The binder covers a patch of a Streptomyces flavin reductase family protein made of a stretch of β-strand, part of a neighbouring helix and nearby loop residues.

Target sequence: MTFHPMPRGGVVGEVSRDGLAEPISGDGLAESTIVSDRFHRFMRTWATGITVVTTRRAERLFGCTVTAFASVSLRPALLLVSLGRGSRTLAAVQEQGVFAVNVLSEDAAALADRFATMPGDRFATVPHRLVEGVPVLEEAMATAVCRVHSAVPVADHMLVLGHPVEYGDFRESRPLLRFDGRTTTARSLSSP

The binder is a nanobody, numbered here sequentially along its chain. Starting sequence: EVQLVESGGGLVKPGGSLRLSCAASGFTVSSYAMAWFRQAPGKEREFVSAIVIQSWTLYARSVKGRFTISRDNAKNSLYLQMNSLRAEDTAVYYCAANSNLLLSIDSSDYDYWGQGTLVTVSS

Computed backbone of the complex, before any changes:
Amino acid sequence: MTFHPMPRGGVVGEVSRDGLAEPISGDGLAESTIVSDRFHRFMRTWATGITVVTTRRAERLFGCTVTAFASVSLRPALLLVSLGRGSRTLAAVQEQGVFAVNVLSEDAAALADRFATMPGDRFATVPHRLVEGVPVLEEAMATAVCRVHSAVPVADHMLVLGHPVEYGDFRESRPLLRFDGRTTTARSLSSP
Amino acid sequence: EVQLVESGGGLVKPGGSLRLSCAASGFTVSSYAMAWFRQAPGKEREFVSAIVIQSWTLYARSVKGRFTISRDNAKNSLYLQMNSLRAEDTAVYYCAANSNLLLSIDSSDYDYWGQGTLVTVSS
């Protein structure tokens, strides 16, 4: 599941607080509404890093901010991103078969917002270079270019597993984080 | 019983085209992830192309732009249209499927296999 910004008081935030309305057709719409409020509350307790998934389709560049990112295995090396099935970035990943994961540092909150919300050409003022035919963001603290290894449709998303084939240089920095519906930074629990 | 039967292989000159078919029985092709793999003499089986759900597809780099995977739900069949064929495309081509809707380049992720059809690309 891509972590497109969860609605902050979004489509289900105003539905019944006691949440026990009977299902309209027995399909669970009322239960879904109740679960969505508690689901959002639950997910706000989960801290994540923030990435931008980038790719290319023909001569156009695509990218979106993704928090639904995980390491999956070491042998083979696989990572996972979740992208919405209506996403232009997912369509481009499918067509290209290659994508980059750009891990963001604490100083890149504007970049994260840009790739989450901006319409139009998100790359116009963003330094990048092509690696294996896809854009890699120069401001990322770490980058991996992946070939699609496997994918599975789940609900309205596609879980895409990538096999990294190129890594960029690693920049020492604190990561940009998403927590409690906010973009924030990490700090060390212990200092030298 | 799940069965996959490939057909359409043969001899073709470089630059030519072939269309492979895979007739499926015992399941509906639209309910499975379907793939083509190939094995050249003396080499390991390698991924060619896969399809899952309506039209989410993946291609090996060596065939992208030249090969097209598709399926016909009415005929319960999977196809591979191969254009601009090269000598390096010479191999036995296998149809494969899994019920997990897992599109994958890894042959071990597929539970069902056909017996293969030979494609020879030669002058």
């Amino acid at each position: 599941m891509t972590f497109h910004p969860m609605p902050r008081g979004g489509v289900v935030g105003e539905v019944s607080r006691d949440g026990l309305a009977e299902p309209i057709s027995g399909d669970g719409l009322a239960e879904s509404t109740i679960v969505s409020d508690r689901f959002h509350r639950f997910m706000r307790t989960w801290a994540t890093g923030i990435t931008v998934v980038t790719t290319r389709r023909a001569e156009r560049l695509f990218g979106c901010t993704v928090t639904a990112f995980a390491s999956v295995s070491l042998r083979p090396a696989l990572l996972l991103v979740s992208l919405g099935r209506g996403s232009r970035t997912l369509a481009a990943v499918q067509e290209q078969g290659v994508f980059a994961v750009n891990v963001l540092s604490e100083d890149a909150a504007a970049l994260a917002d840009r790739f989450a919300t901006m319409p139009g050409d998100r790359f116009a003022t963003v330094p990048h270079r092509l690696v294996e035919g896809v854009p890699v963001l120069e401001e990322a603290m770490a980058t991996a270019v992946c070939r699609v290894h496997s994918a599975v449709p789940v609900a309205d998303h596609m879980l895409v597993l990538g096999h990294p084939v190129e890594y960029g240089d690693f920049r020492e920095s604190r990561p940009l984080l998403r927590f409690d519906g906010r973009t924030t930074t990490a700090r060390s629990l212990s200092s030298p | 019983e799940v069965q996959l039967v490939e057909s359409g292989g043969g001899l073709v000159k470089p630059g030519g085209s072939l269309r492979l078919s895979c007739a499926a029985s015992g399941f509906t092709v639209s309910s499975y992830a379907m793939a083509w793999f190939r094995q050249a003499p003396g080499k390991e089986r390698e991924f060619v192309s896969a399809i899952v759900i309506q039209s989410w597809t993946l291609y090996a780099r060596s065939v992208k732009g030249r090969f097209t995977i598709s399926r016909d739900n009415a005929k319960n069949s999977l196809y591979l249209q191969m254009n601009s064929l090269r000598a390096e495309d010479t191999a036995v081509y296998y149809c494969a499927a899994n019920s997990n809707l897992l599109l994958s380049i890894d042959s071990s992720d597929y539970d069902y296999w056909g017996q293969g059809t030979l494609v020879t690309v030669s002058s």

All structures and binding outcomes below are computed, not measured.

In the starting model, the nanobody's CDR3 loop runs along the target strand, making backbone hydrogen bonds to His149 and Ala151. CDR2 spans the surface from target Pro153 to Leu90 and Gln94 on the helix. Each variant is made from, and compared with, the current lead, which is initially this design.

If the binder carried L103H/S104T/D106N, would its predicted binding get stronger?

Prediction: No, it would weaken greatly. In the lead, binder Leu103 pairs its backbone with target Ala151, while binder Ser104 and Asp106 only graze the strand. The variant has no reliable placement on the target, so its contacts cannot show which mutation is responsible.

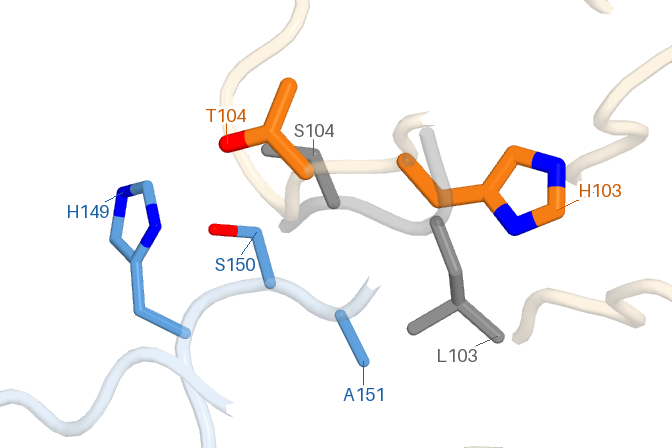
L103H and S104T overlaid on the lead's pose near target His149, Ser150 and Ala151, with old side chains gray, new ones orange and target residues blue. Throughout, dashed lines are the polar contacts of just the one model drawn; only those that persist from model to model count as bonds in the text.

Does the W56Q/I105H variant represent an improvement in modelled binding?

Prediction: No, a large regression. Binder Trp56 rests against target Leu90, Gln94, Ala151 and Met158, and binder Ile105 lies against target His149. With more polar side chains at both sites, no convincing complex forms. Lost hydrophobic packing is a plausible cause.

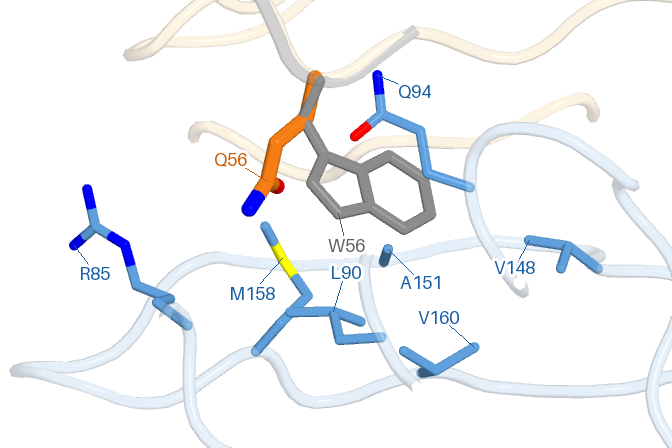
W56Q superimposed on the lead's pose, among target residues including Leu90, Gln94, Ala151 and Met158.

Does L102Y/L103Y improve complementarity at the interface?

Prediction: No, computed binding worsens sharply. Binder Leu102 skims target Ser150, Ala151 and Val152, next to the backbone pairing made by binder Leu103. The variant's position is uncertain, perhaps because adjacent aromatic rings are hard to fit where two backbones must approach closely.

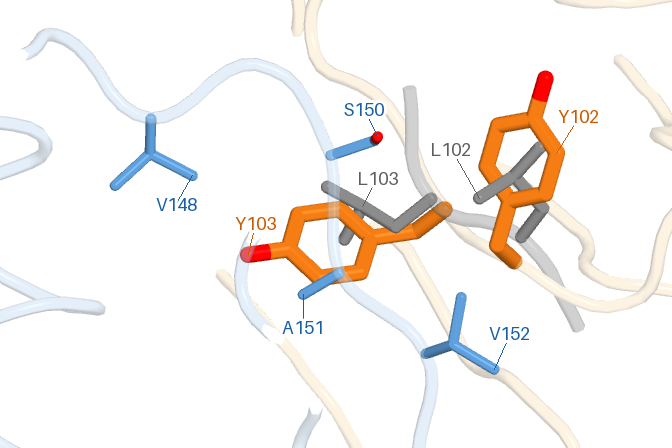
L102Y and L103Y beside target Val148, Ser150, Ala151 and Val152.

So if we introduce I53Q/S104Y, does predicted binding go down?

Prediction: Yes, it drops steeply. Binder Ile53 sits against the nonpolar ring of target Pro153, and binder Ser104 brushes target His149 and Ser150. The variant finds no dependable fit. Glutamine may suit the proline poorly, or tyrosine may crowd the strand.

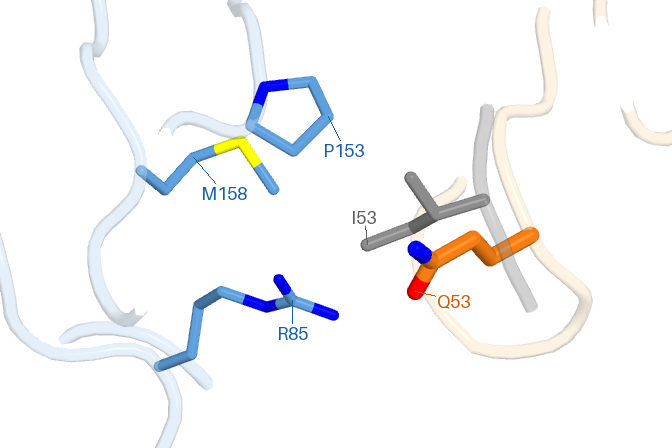
I53Q laid onto the lead's pose, with target Arg85, Pro153 and Met158.

Suppose someone swaps in L58N/L102I. Is that expected to be an upgrade for binding?

Prediction: No, a major downgrade. Binder Leu58 makes a hydrophobic contact with target Val148, whereas binder Leu102 hardly reaches the strand. The variant cannot be placed with confidence. Polar asparagine is a likely mismatch for valine, although its effect is not isolated here.

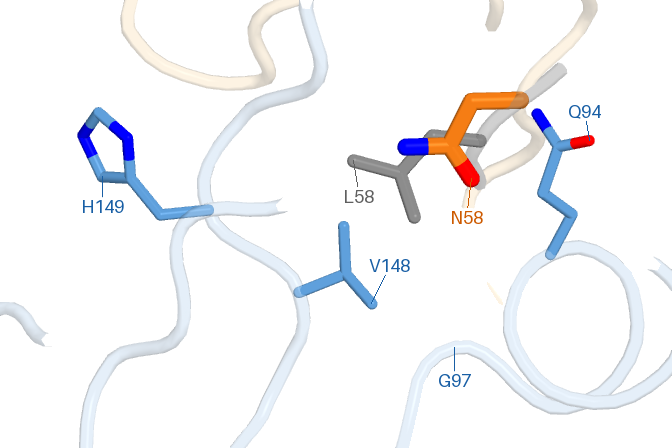
L58N near target Gln94, Gly97, Val148 and His149.

In terms of predicted binding, is I53L/L103V an improvement or a regression over the current lead?

Prediction: An improvement. Binder Leu53 keeps isoleucine's contact with target Pro153 and also reaches target Arg85. Binder Val103 retains the backbone hydrogen bond to target Ala151. The wider packing may help, as may valine's preference for an extended backbone. Both mutations pass into the current lead.

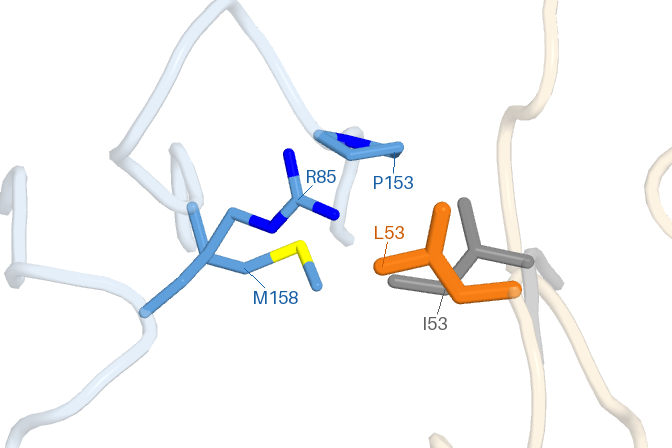
I53L with target Arg85, Pro153 and Met158.

If the binder carried W56S/V103I, would its modelled binding get stronger?

Prediction: No, it would become far weaker. Serine is too small to span target Leu90, Gln94, Ala151 and Met158 as binder Trp56 does, while isoleucine only modestly enlarges binder Val103 beside target Ala151. No trustworthy arrangement emerges, and the missing tryptophan is the likelier reason.

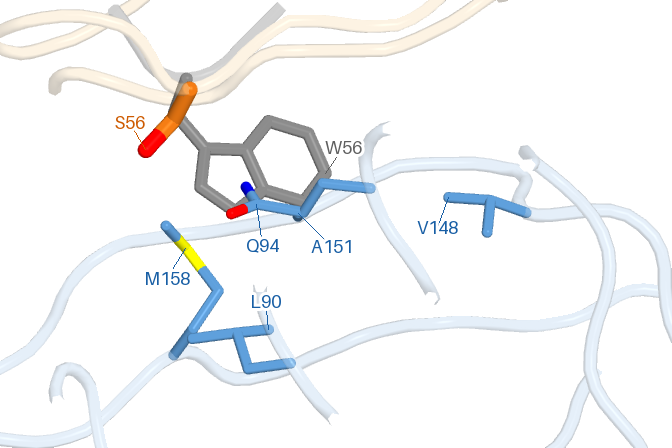
W56S amid target Leu90, Gln94, Val148, Ala151 and Met158.

Does the I105L/D109N variant represent an improvement in computed binding?

Prediction: No, a regression. Binder Leu105 preserves both the backbone hydrogen bond and the packing with target His149. Binder Asp109 only grazes that histidine, and Asn109 has no lasting contact. These small differences do not clearly explain the decline.

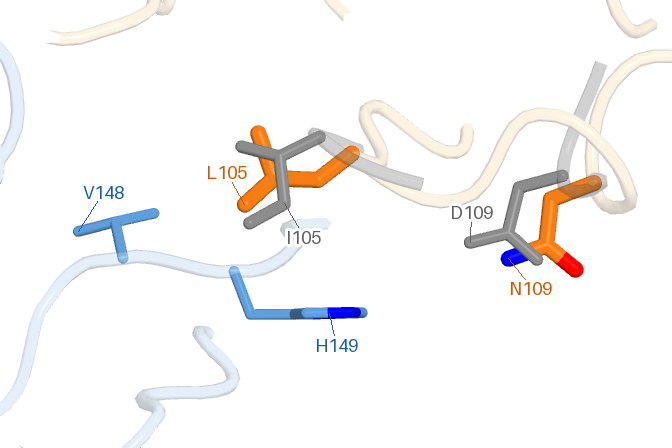
I105L and D109N next to target Val148 and His149.

Does L53G/L101R improve complementarity with the target?

Prediction: No, modelled binding worsens. Binder Gly53 gives up leucine's packing against target Arg85 and Pro153. Binder Arg101 still touches Pro153, as Leu101 does, but brings a positive charge close to target Arg85. Lost packing and charge repulsion could both contribute.

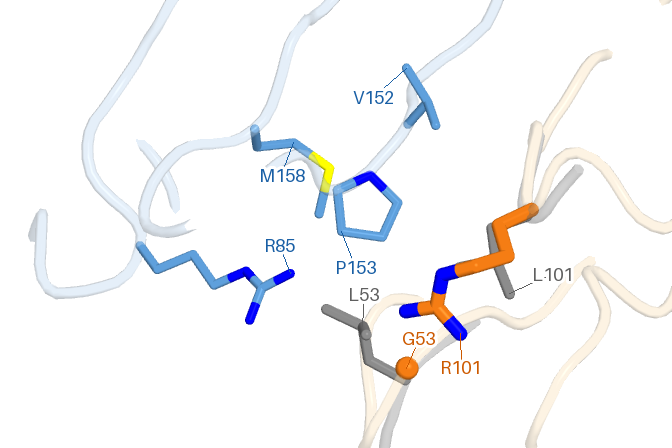
L53G and L101R around target Arg85, Val152, Pro153 and Met158.

If we introduce S55G/V103I, is binding expected to go down?

Prediction: Yes, it drops. Binder Gly55 keeps serine's backbone hydrogen bond to target Gln94. Binder Ile103 stays paired with target Ala151 and now packs against it, as does binder Leu102. The contacts do not account for the loss, though glycine may make CDR2 more flexible.

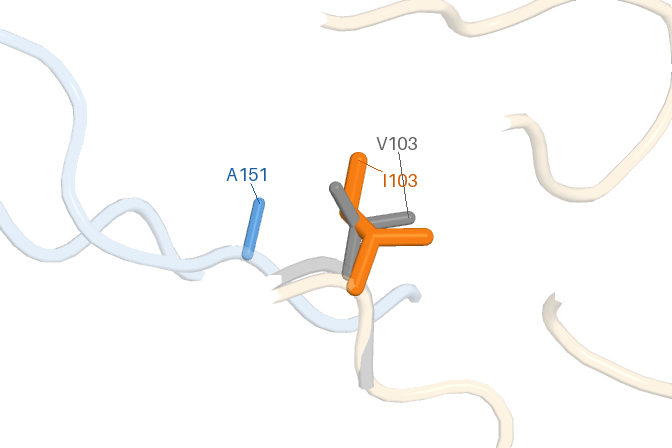
V103I beside target Ala151.

Suppose someone swaps in L101G/S104L. Would that be an upgrade for predicted binding?

Prediction: No, a severe downgrade. Glycine removes the side chain that binder Leu101 rests on target Pro153, and leucine adds bulk where binder Ser104 lightly meets target His149 and Ser150. Either could unsettle CDR3, and the variant has no well-defined binding position.

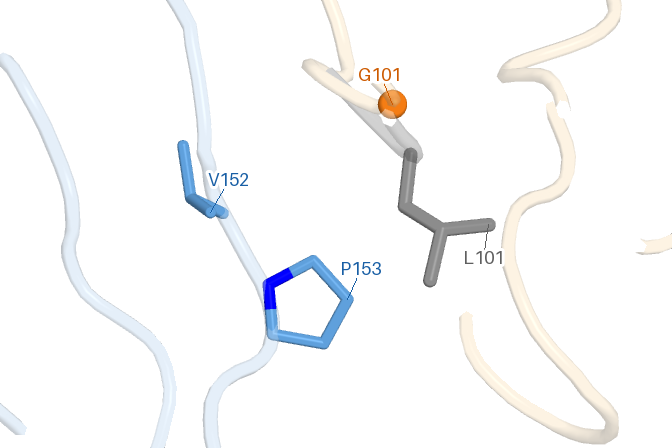
L101G with target Val152 and Pro153.

For computed binding, is L101A/L102K/D111Q an improvement or a regression over the current lead?

Prediction: An improvement. Binder Ala101 still reaches target Pro153 despite being smaller. Binder Lys102 lies against target Ser150 and Val152, which leucine only skims, probably using its long hydrocarbon stem. Binder Val103 gains packing with target Ala151, while binder position 111 has no persistent contact before or after. No single mutation can take the credit, and all three join the current lead.

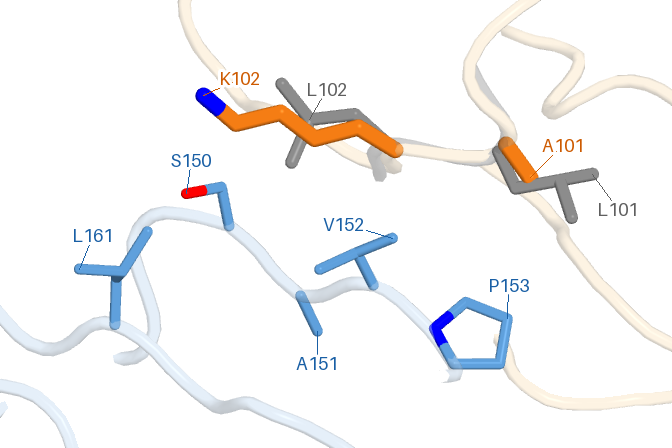
L101A and L102K near target Ser150, Ala151, Val152 and Pro153.

If the binder carried Q54E/L58M, would its predicted binding get stronger?

Prediction: Yes, it would get stronger. Binder Met58 rests on target Val148 as leucine does, and neither Gln54 nor Glu54 of the binder steadily touches the target. The contacts leave the gain unexplained, although flexible methionine might fit more comfortably. The current lead takes on both mutations.

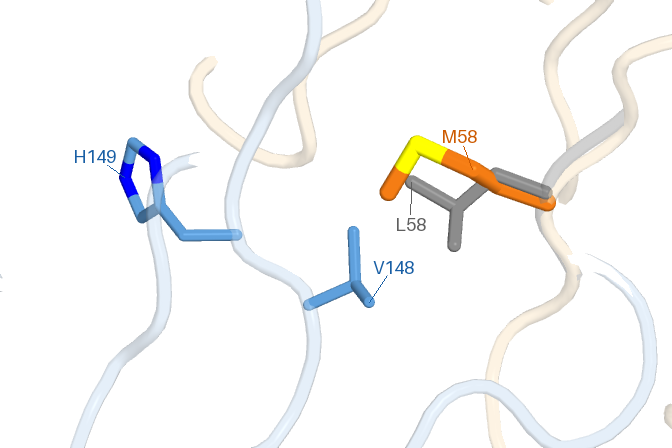
L58M alongside target Val148 and His149.

Does the M58T/V103P variant represent an improvement in expected binding?

Prediction: No, a large regression. The variant cannot be reliably positioned. Proline lacks a backbone NH and bends strands, so it may disrupt the pairing of binder Val103 with target Ala151. Threonine is also shorter and more polar than binder Met58, which covers target Val148.

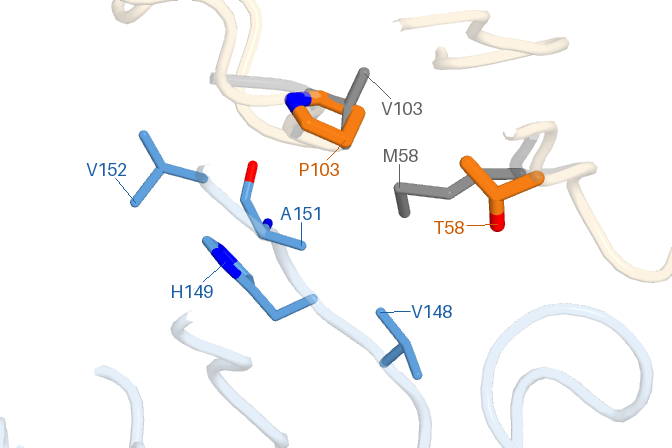
M58T and V103P overlaid on the lead's pose, with target Val148, His149, Ala151 and Val152.

Does M58N/I105Y improve the fit at the interface?

Prediction: No, computed binding is much worse. Asparagine replaces the binder's nonpolar partner for target Val148, and bulky tyrosine replaces binder Ile105, which packs and hydrogen-bonds with target His149. No credible complex results, and either mutation could be the cause.

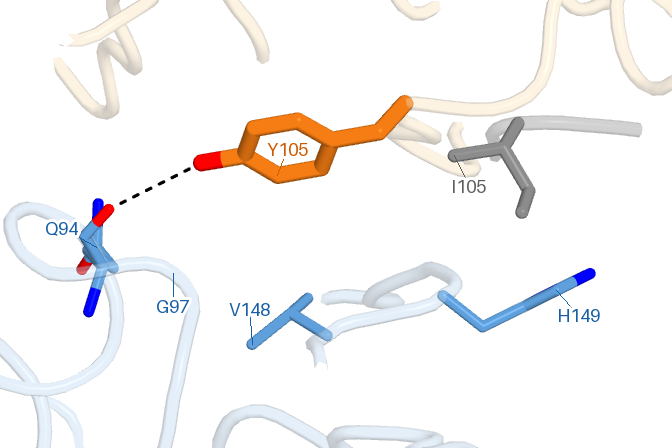
I105Y with target Gln94, Gly97, Val148 and His149.

The best design overall carries I53L/Q54E/L58M/L101A/L102K/L103V/D111Q. It is predicted to bind far better than the start, and its interface is modelled with confidence.

Final sequence: EVQLVESGGGLVKPGGSLRLSCAASGFTVSSYAMAWFRQAPGKEREFVSAIVLESWTMYARSVKGRFTISRDNAKNSLYLQMNSLRAEDTAVYYCAANSNAKVSIDSSDYQYWGQGTLVTVSS

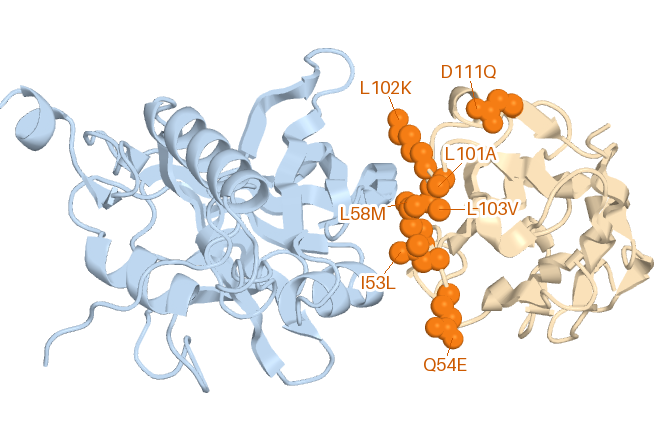
The whole final complex, with the target pale blue, the binder pale orange and side chains that differ from the start as orange spheres.

For this target, the predictions favor a CDR3 that pairs with the exposed strand, through the backbones of binder Val103 and Ile105 against target Ala151 and His149. Compact, β-branched side chains appear to suit these positions, and even variants with the similar Ile103 or Leu105 fall behind. Around them, binder Ala101 meets target Pro153, Lys102 lies along target Ser150 and Val152, and small Ser104 fits against target Ser150.

In CDR2, the predictions favor hydrophobic cover: binder Trp56 between the target's helix and strand, Val52 and Leu53 on target Pro153, and a long nonpolar side chain such as Met58 on target Val148. Polar contacts hold the helix, with binder Thr57 hydrogen-bonding to target Gln94 and framework Lys64 to the backbone of target Glu95 and Gln96.

Because every variant combines mutations, the cautions are inferences. On the binder, the predictions argue against replacing Trp56 with a smaller polar residue, putting polar side chains at 53 or 58, placing rings at 103 to 105, using glycine at 53, 55 or 101, and bringing positive charge close to target Arg85.